# A helical minibinder for lichenan-specific enzyme IIA

The target was the lichenan-specific phosphotransferase enzyme IIA component, part of a bacterial sugar uptake system. Its binding site was a mostly helical surface bearing both nonpolar and charged side chains.

Target sequence: MMTTAEQIPFQLILNSGNARSFAMEALQFAKQGKMAEADEAMAKAKEAINEAHHFQTELIQSEARGEKTEISVLLIHAQDHLMNAITVKELAAEFIDLYKKLEAKGE

Starting minibinder, 93 residues: HNMTPEELQAKINELKEIREEKVAELAAEEEHIGDKEEKQVTAERVRNQHEDLEILLAIIQRKYDKGDLADAQEMSEQVQKALERVRELLAKI

This is the structural model for those sequences.
């Protein structure tokens, strides 16, 4: 697998988008009371974030090795998407916990 | 499996058409989003995913134009999977 200046932003955006998709799916399952399916979708969201984070880490390690990374608006945008995806996943997890508590209380 | 350059450009164009169709659908639905916060949040989520795909497709097209066909093909297959995920999510909503 080749890492280029465009490959890292591509992978960050793609995997962040996948993570958001899985987190939204998990929320829908939890709304339906399908908690096992919600947990499975959240696990996939975590995997997508880990994949995106791997590319970010690779970039940081490349810079630590003395390889200069050109900062671009595209790279900045891609990293914003990773941070947003992490936040969305964390909030989705909290909402899923809430739906589980609501179901246990009286549903 | 390797696509010919002509097959790969056709796939890239197909993905662009699918994204553009979904953008047009969202624009039409935004005119009908009233005070229902749930519909607005759902439409915003789908729009954000399509905006991300616009950027990804632009990167793929640039790789193709430069002759980096293996990268363009791999990236196109990844975008195809992402579009399938969006379609599955919309079917559940």
């Amino acid at each position: 697998m080749m890492t280029t200046a465009e490959q890292i932003p591509f992978q960050l955006i793609l995997n962040s988008g996948n993570a958001r998709s899985f987190a939204m799916e998990a929320l829908q399952f939890a709304k339906q009371g399908k908690m096992a399916e919600a947990d499975e979708a959240m696990a996939k969201a975590k995997e997508a974030i880990n994949e995106a984070h791997h590319f970010q880490t690779e970039l940081i390690q490349s810079e630590a090795r003395g390889e200069k990374t050109e900062i671009s608006v595209l790279l900045i945008h891609a990293q914003d998407h990773l941070m947003n995806a992490i936040t969305v996943k964390e909030l989705a997890a909290e909402f899923i916990d809430l739906y589980k508590k609501l179901e246990a209380k009286g549903e | 499996h390797n696509m010919t350059p002509e097959e790969l450009q056709a796939k890239i164009n197909e993905l662009k058409e699918i994204r553009e169709e979904k953008v047009a659908e969202l624009a039409a639905e935004e005119e009908h989003i009233g005070d229902k916060e749930e519909k607005q949040v759902t439409a915003e989520r789908v729009r954000n995913q399509h905006e991300d795909l616009e950027i990804l497709l632009a990167i793929i097209q640039r790789k193709y134009d430069k002759g980096d066909l293996a990268d363009a093909q791999e990236m196109s297959e990844q975008v195809q999977k992402a579009l399938e995920r969006v379609r599955e999510l919309l079917a559940k909503i």

All structures and binding effects described here were computed, and would need testing by experiment.

The binder's second and third helices lay across target Phe10, Ile13 and Leu14, reaching target Glu6 at one end and Glu25 and Lys31 at the other. Each variant was made from, and compared with, the working design, meaning the best binder up to that point.

## The two contact helices

The first variant combined Met75Phe, Gln78Asp and Arg85His on the binder's third helix. Met75 had rested on target Gln7 and Phe10, Gln78 had hydrogen-bonded to target Gln11 and touched Leu14, and Arg85 had met target Phe22 and formed a salt bridge with Glu25. The variant scored far below the starting design and had no reliable bound structure. Loss of the polar pairings may have contributed.

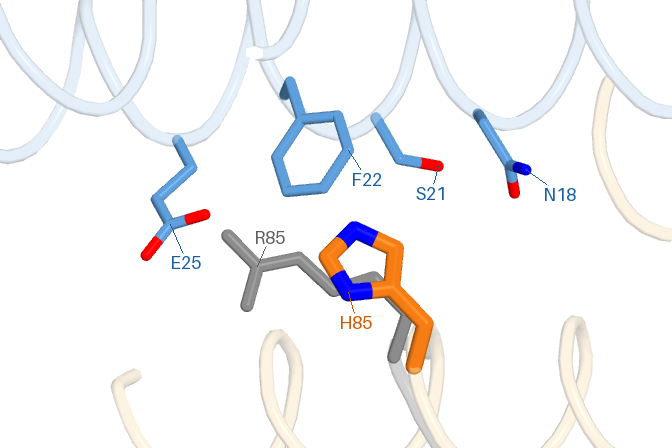
Arg85His is shown with the old side chain in gray, the new one in orange, and target Asn18, Ser21, Phe22 and Glu25 in blue. Here and below, any dashes link polar atoms that lie close in one sampled model; the text counts only contacts that most of the models share.

Gln49His, Ile55Trp and Met75Leu changed, respectively, a hydrogen-bond partner of target Ser21, a neighbor of target His77 and the methionine on target Phe10. This combination scored far below the working design. Its placement was uncertain, so crowding by tryptophan was only one possible cause.

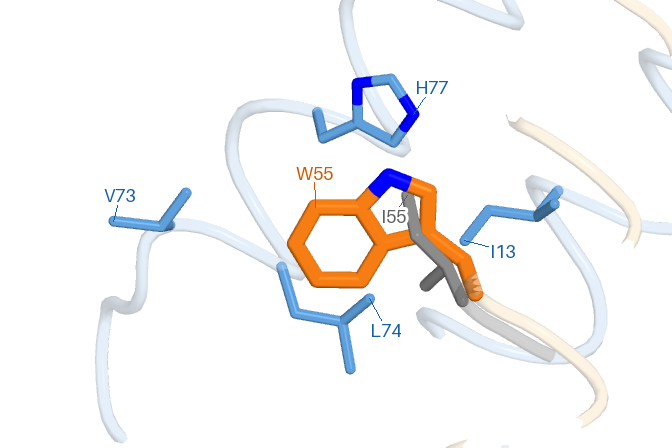
Ile55Trp is shown with target Ile13, Leu74 and His77.

Gln49Asn and Gln78Thr shortened the side chains that reached target Ser21 and Gln11, while Ile59Arg replaced a residue lying against target Phe10 and Leu74. The result scored far below the working design, with no dependable binding arrangement. Burying a charge among nonpolar groups may have been costly.

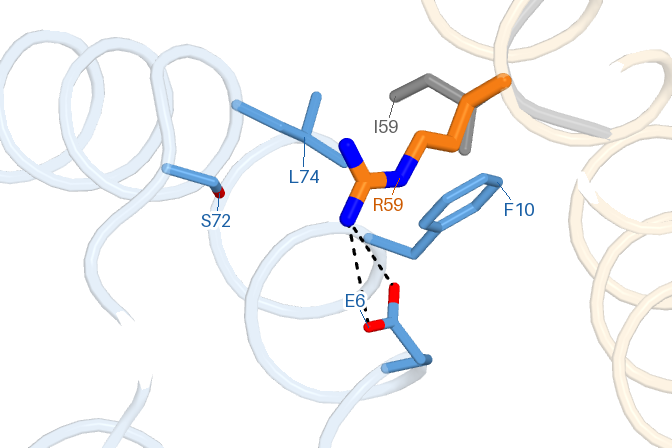
Ile59Arg is shown near target Glu6, Phe10 and Leu74, with the old binder superimposed on the new pose.

Next came Asn48Trp, Leu56Trp and Glu74Ile. Binder Leu56 had nestled among target Phe10, Ile13 and Leu14, whereas Asn48 had only grazed target Arg20 and Glu74 had lacked a consistent partner. The variant scored far below the working design and could not be placed with confidence. Tryptophan was plausibly too large for the leucine's space.

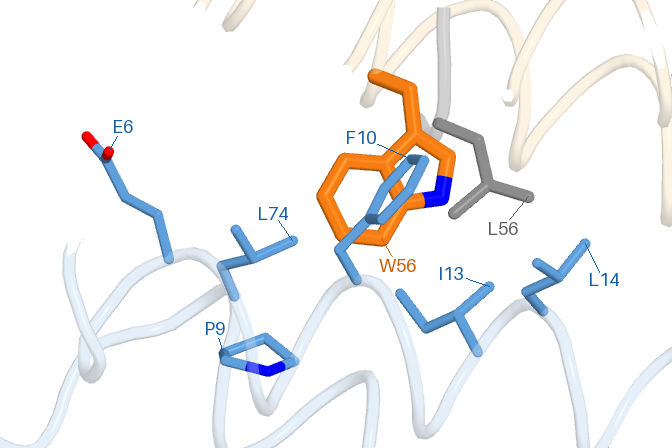
Leu56Trp is shown among target Phe10, Ile13 and Leu14.

## The middle of the second helix

Asp52His replaced a residue that touched target Ile13 and hydrogen-bonded to His81, and Lys92Trp replaced one that paired with target Glu25 and lay against Phe29. The pair scored about level with the working design and was not kept. Binder His52 preserved both partners, while Trp92 made no lasting contact, suggesting that the lysine's salt bridge was dispensable here.

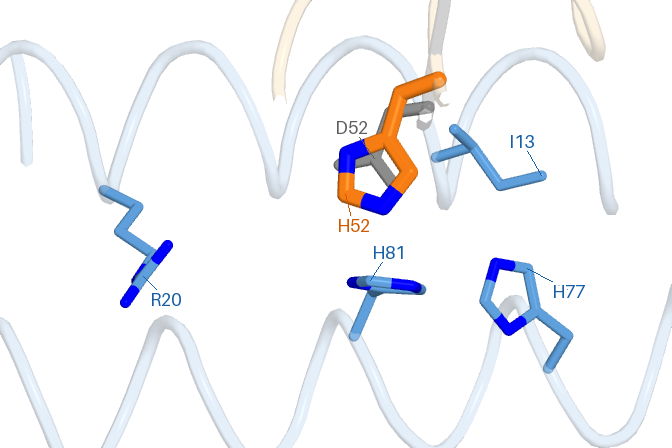
Asp52His is shown with target Ile13, His77 and His81.

Arg45Ile, Gln49His and Arg87Glu were tried together. Binder Arg45 had leaned on target Met24, Gln49 had bonded to target Ser21, and Arg87 had made no regular contact. This variant scored far above the working design and replaced it. Ile45 still met target Met24, and His49 kept the Ser21 bond while reaching target Gly17. Binder Arg85 also gained a hydrogen bond to target Asn18. Isoleucine probably suited the nonpolar methionine better than arginine had, although no substitution could be credited separately.

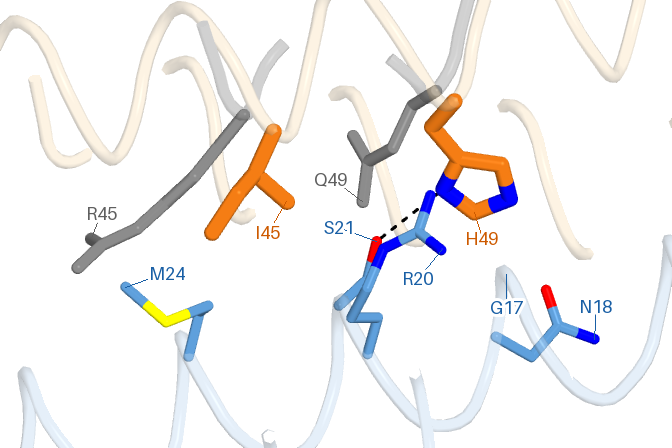
Gln49His and Arg45Ile are shown with target Gly17, Ser21 and Met24.

Thr42Met, Asp52Trp and Met75Phe followed. Thr42 had brushed target Gln28, Asp52 had touched target Ile13 and bonded to His77 and His81, and Met75 had covered target Gln7 and Phe10. The variant scored roughly even with the working design, which was retained. Binder Trp52 lay across target Ile13, Leu14 and Gly17, while the other two positions kept their partners. Added nonpolar contact may have offset the lost hydrogen bonds.

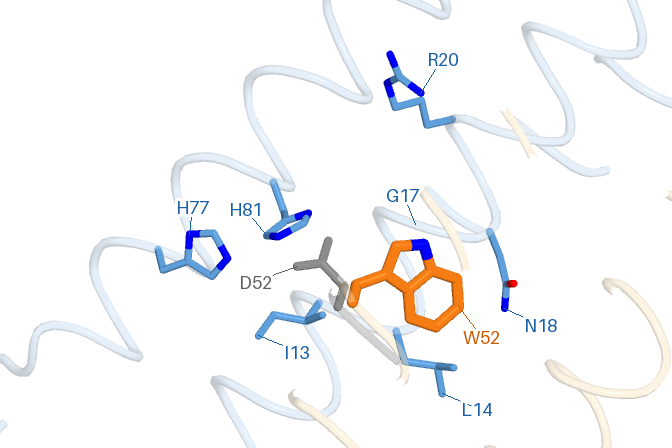
Asp52Trp is shown with target Ile13, Leu14, Gly17 and His81.

## The third helix and the ends of the interface

His49Ser, Met75Ile and Gln78Tyr altered the binder's contacts with target Gly17 and Ser21, Gln7 and Phe10, and Gln11 and Leu14, respectively. Together they scored far below the working design. No trustworthy complex emerged, but serine may have been too short, or tyrosine too bulky, to preserve the hydrogen bonds.

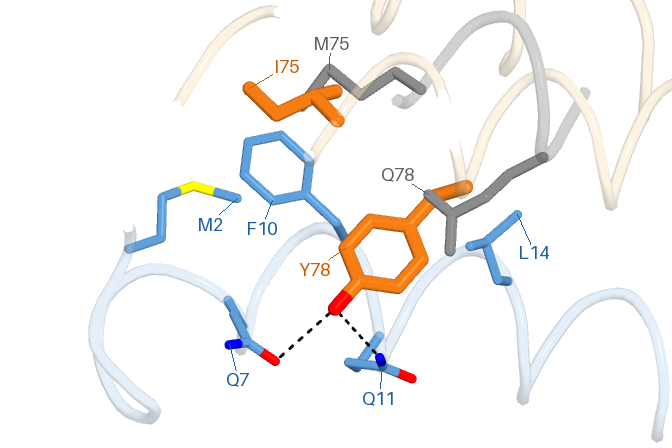
Gln78Tyr and Met75Ile are shown near target Gln7, Phe10, Gln11 and Leu14, with the old binder overlaid on the new pose.

Another variant carried Lys63Tyr, Gln78Ile and Leu89Val. Lys63 had formed a salt bridge with target Glu6, Gln78 had bonded to target Gln11, and Leu89 had touched target Ser21, Met24 and Glu25. It scored far below the working design, and its bound position was unresolved. Every variant that replaced binder Gln78 fared this way, hinting that its hydrogen bond mattered, though it was never changed alone.

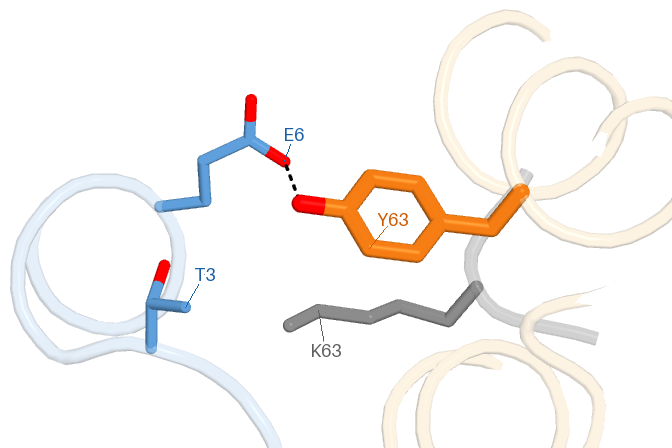
Lys63Tyr is shown with target Thr3 and Glu6.

Glu38Asp shortened a side chain resting on target Lys31, and Met75Tyr changed the residue over target Gln7 and Phe10. Scoring far above the working design, this pair was carried forward. Binder Asp38 hydrogen-bonded to target Gln28 and Gln32, Tyr75 kept the methionine's partners, and binder Val41 and Ile45 gained contact with target Gln28 and Ser21, respectively. The shorter acid may have let the second helix settle closer.

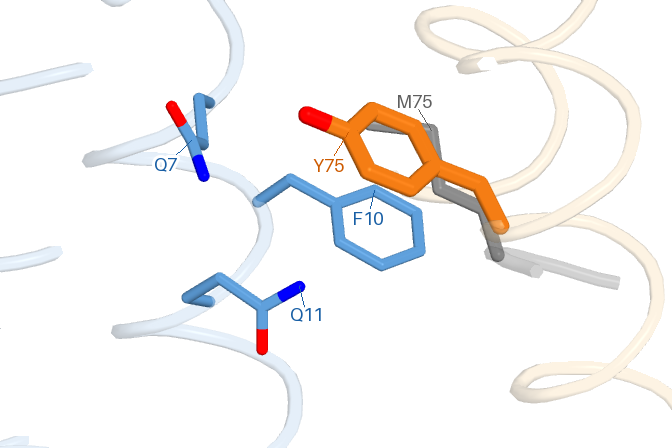
Met75Tyr is shown with target Gln7, Phe10 and Gln11.

Asp38Leu replaced that partner of target Gln28 and Gln32. It came with Ile55Leu, at a position loosely touching target Ile13, Leu74 and His77, and Lys92Tyr, at the salt bridge to target Glu25. The variant scored far below the working design. Leu38 met target Leu27 and Gln28 without hydrogen bonds, Leu55 met target Leu74, and Tyr92 bonded to target Glu25. The new contacts apparently did not repay the lost polar interactions and the loosening at binder Val41 and Ile45.

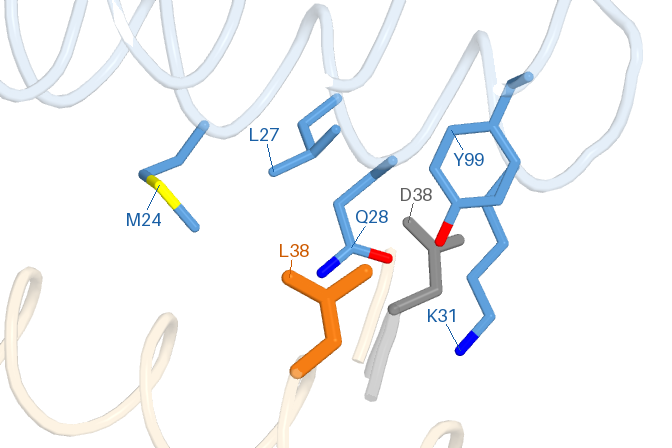
Asp38Leu is shown near target Leu27, Gln28 and Lys31, with the old binder superimposed on the new pose.

## The nonpolar patch and its rim

Asp52Glu lengthened the acid beside target Ile13 and His81, Arg62Lys exchanged a salt-bridge partner of target Glu6, and Asp71Lys reversed a charge with no stable contact. This set scored below the working design. Binder Glu52 and Lys62 preserved the earlier interactions, and Lys71 skimmed target Gln7. Binder Asp38 traded its bond to target Gln32 for a salt bridge with Lys31, but the contacts gave no clear explanation for the decline.

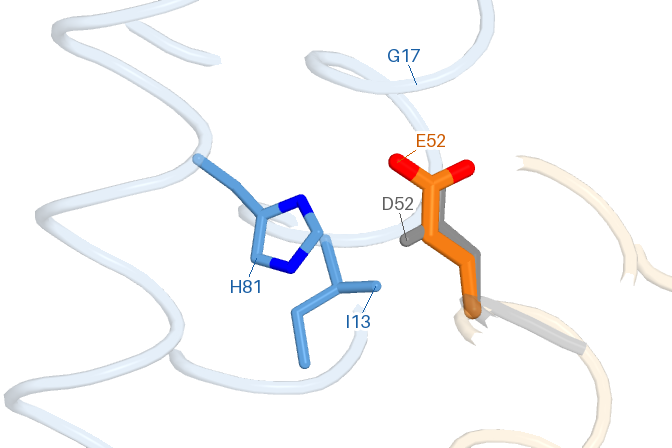
Asp52Glu is shown with target Ile13, Gly17 and His81.

Asp38Asn, Leu56Tyr and Lys92His changed the residues facing target Gln28 and Gln32, the patch around target Phe10, and target Glu25, respectively. The variant scored far below the working design and yielded no convincing bound model. Tyrosine, like tryptophan, may have overfilled binder position 56.

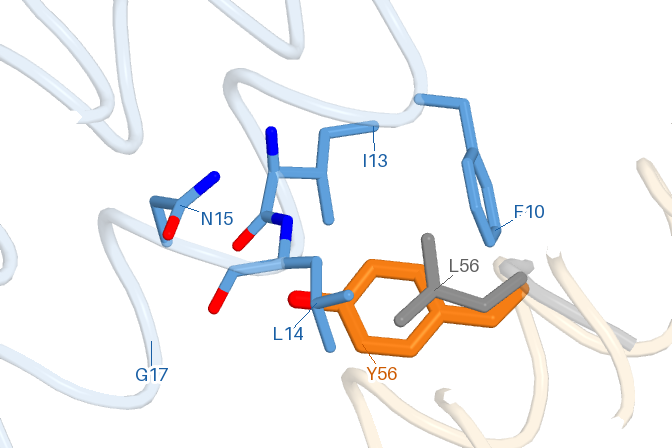
Leu56Tyr is shown among target Phe10, Ile13 and Leu14.

Val41Phe enlarged a residue touching target Gln28, while Asp52Met replaced the acid at target Ile13 and His81. These substitutions scored far below the working design. Phe41 reached target Met24 and Gln28, and Met52 lay on target Ile13, Leu14 and Gly17. Hydrogen bonds to target His81 and Gln32 disappeared. Because the Trp52 variant had tolerated losing the His81 bond, disturbance from the ring at position 41 was a reasonable suspect.

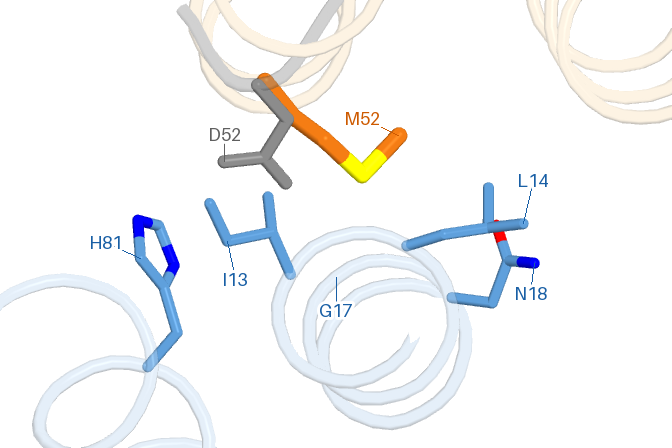
Asp52Met is shown with target Ile13, Leu14, Gly17 and His81.

Lys63Ala removed a hydrogen-bond donor to target Thr4, Tyr75Met restored methionine over target Gln7 and Phe10, and Ala82Leu extended a residue that scarcely reached target Leu14. The variant scored above the working design and took its place. Leu82 now rested against target Leu14, Ala63 and Met75 touched target Glu6, and binder Asp71 bonded to target Thr4. Fuller coverage of Leu14 may have helped outweigh the loss of binder Arg62's salt bridge to Glu6.

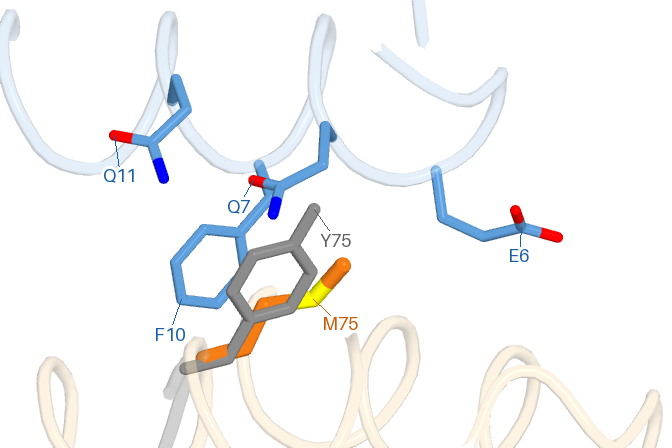
Tyr75Met is shown with target Glu6, Gln7, Phe10 and Gln11.

Asp38Leu changed a residue joined to target Gln28 by a backbone hydrogen bond, and Leu56Phe changed the leucine among target Phe10, Ile13 and Leu14. The pair scored far below the working design. Both positions kept those contacts, but binder Ile55, Ala63 and Asp71 lost their packing against target His77, Glu6 and Thr4, respectively. The larger ring may have wedged the surfaces apart, although Leu38 could also have contributed.

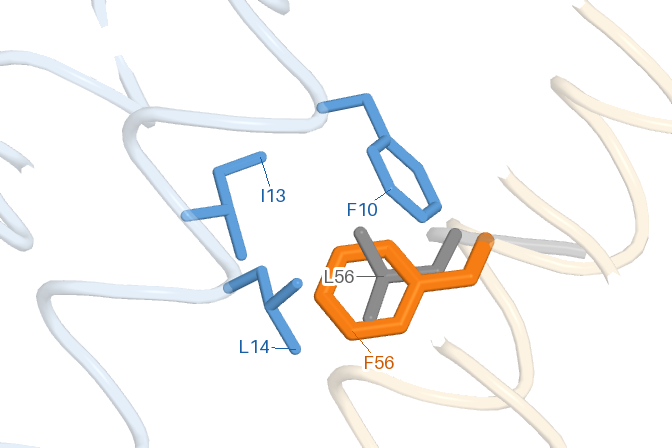
Leu56Phe is shown among target Phe10, Ile13 and Leu14.

Ile55Met and Leu89Tyr replaced residues lying on target His77 and Glu25, respectively, and Asp68Phe removed a loop charge close to the similarly charged target Glu6. The variant scored on a par with the working design and was not adopted. Met55 added contact with target Ile13, Tyr89 hydrogen-bonded to target Glu25, and Phe68 hardly met the target. Any gains may have been cancelled by the loss of binder Arg85's salt bridge to Glu25.

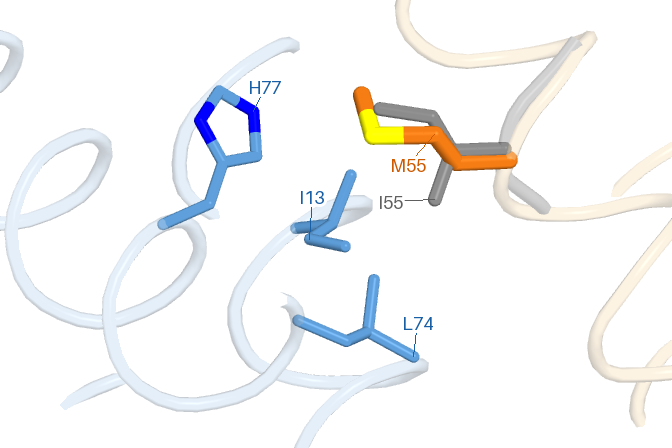
Ile55Met is shown with target Ile13, Leu74 and His77.

## The whole interface

The best design overall scored far above the start and carried Glu38Asp, Arg45Ile, Gln49His, Lys63Ala, Ala82Leu and Arg87Glu.

Final sequence: HNMTPEELQAKINELKEIREEKVAELAAEEEHIGDKEDKQVTAEIVRNHHEDLEILLAIIQRAYDKGDLADAQEMSEQVQKLLERVEELLAKI

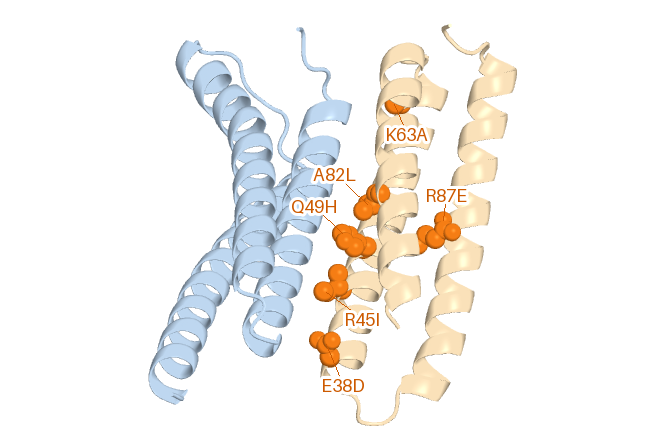
The final complex is shown with the target in pale blue, the binder in pale orange, and side chains that differ from the start as orange spheres.

The predictions favored a binder that covered target Phe10, Ile13 and Leu14 with medium-sized nonpolar side chains: Leu56 at the center, supported by Ile59, Ile60, Met75, Val79 and Leu82. Binder position 75 also accommodated aromatic rings in some combinations. Farther along, the favored designs placed nonpolar Ile45 against target Met24.

Around this core, the predictions favored polar groups of suitable reach: binder Asp38 at target Gln28, His49 at target Ser21 and Gln78 at target Gln11, with the positive Arg85 and Lys92 beside target Glu25. Binder Asp52 bonded to target His81, although variants with histidine or tryptophan there scored comparably.

Since substitutions always came in groups, the cautions for single positions remained inferences. The computed results argued against aromatic residues at binder position 56, bulky rings at 41 and 55, a charge at 59, leucine at 38 and replacement of Gln78.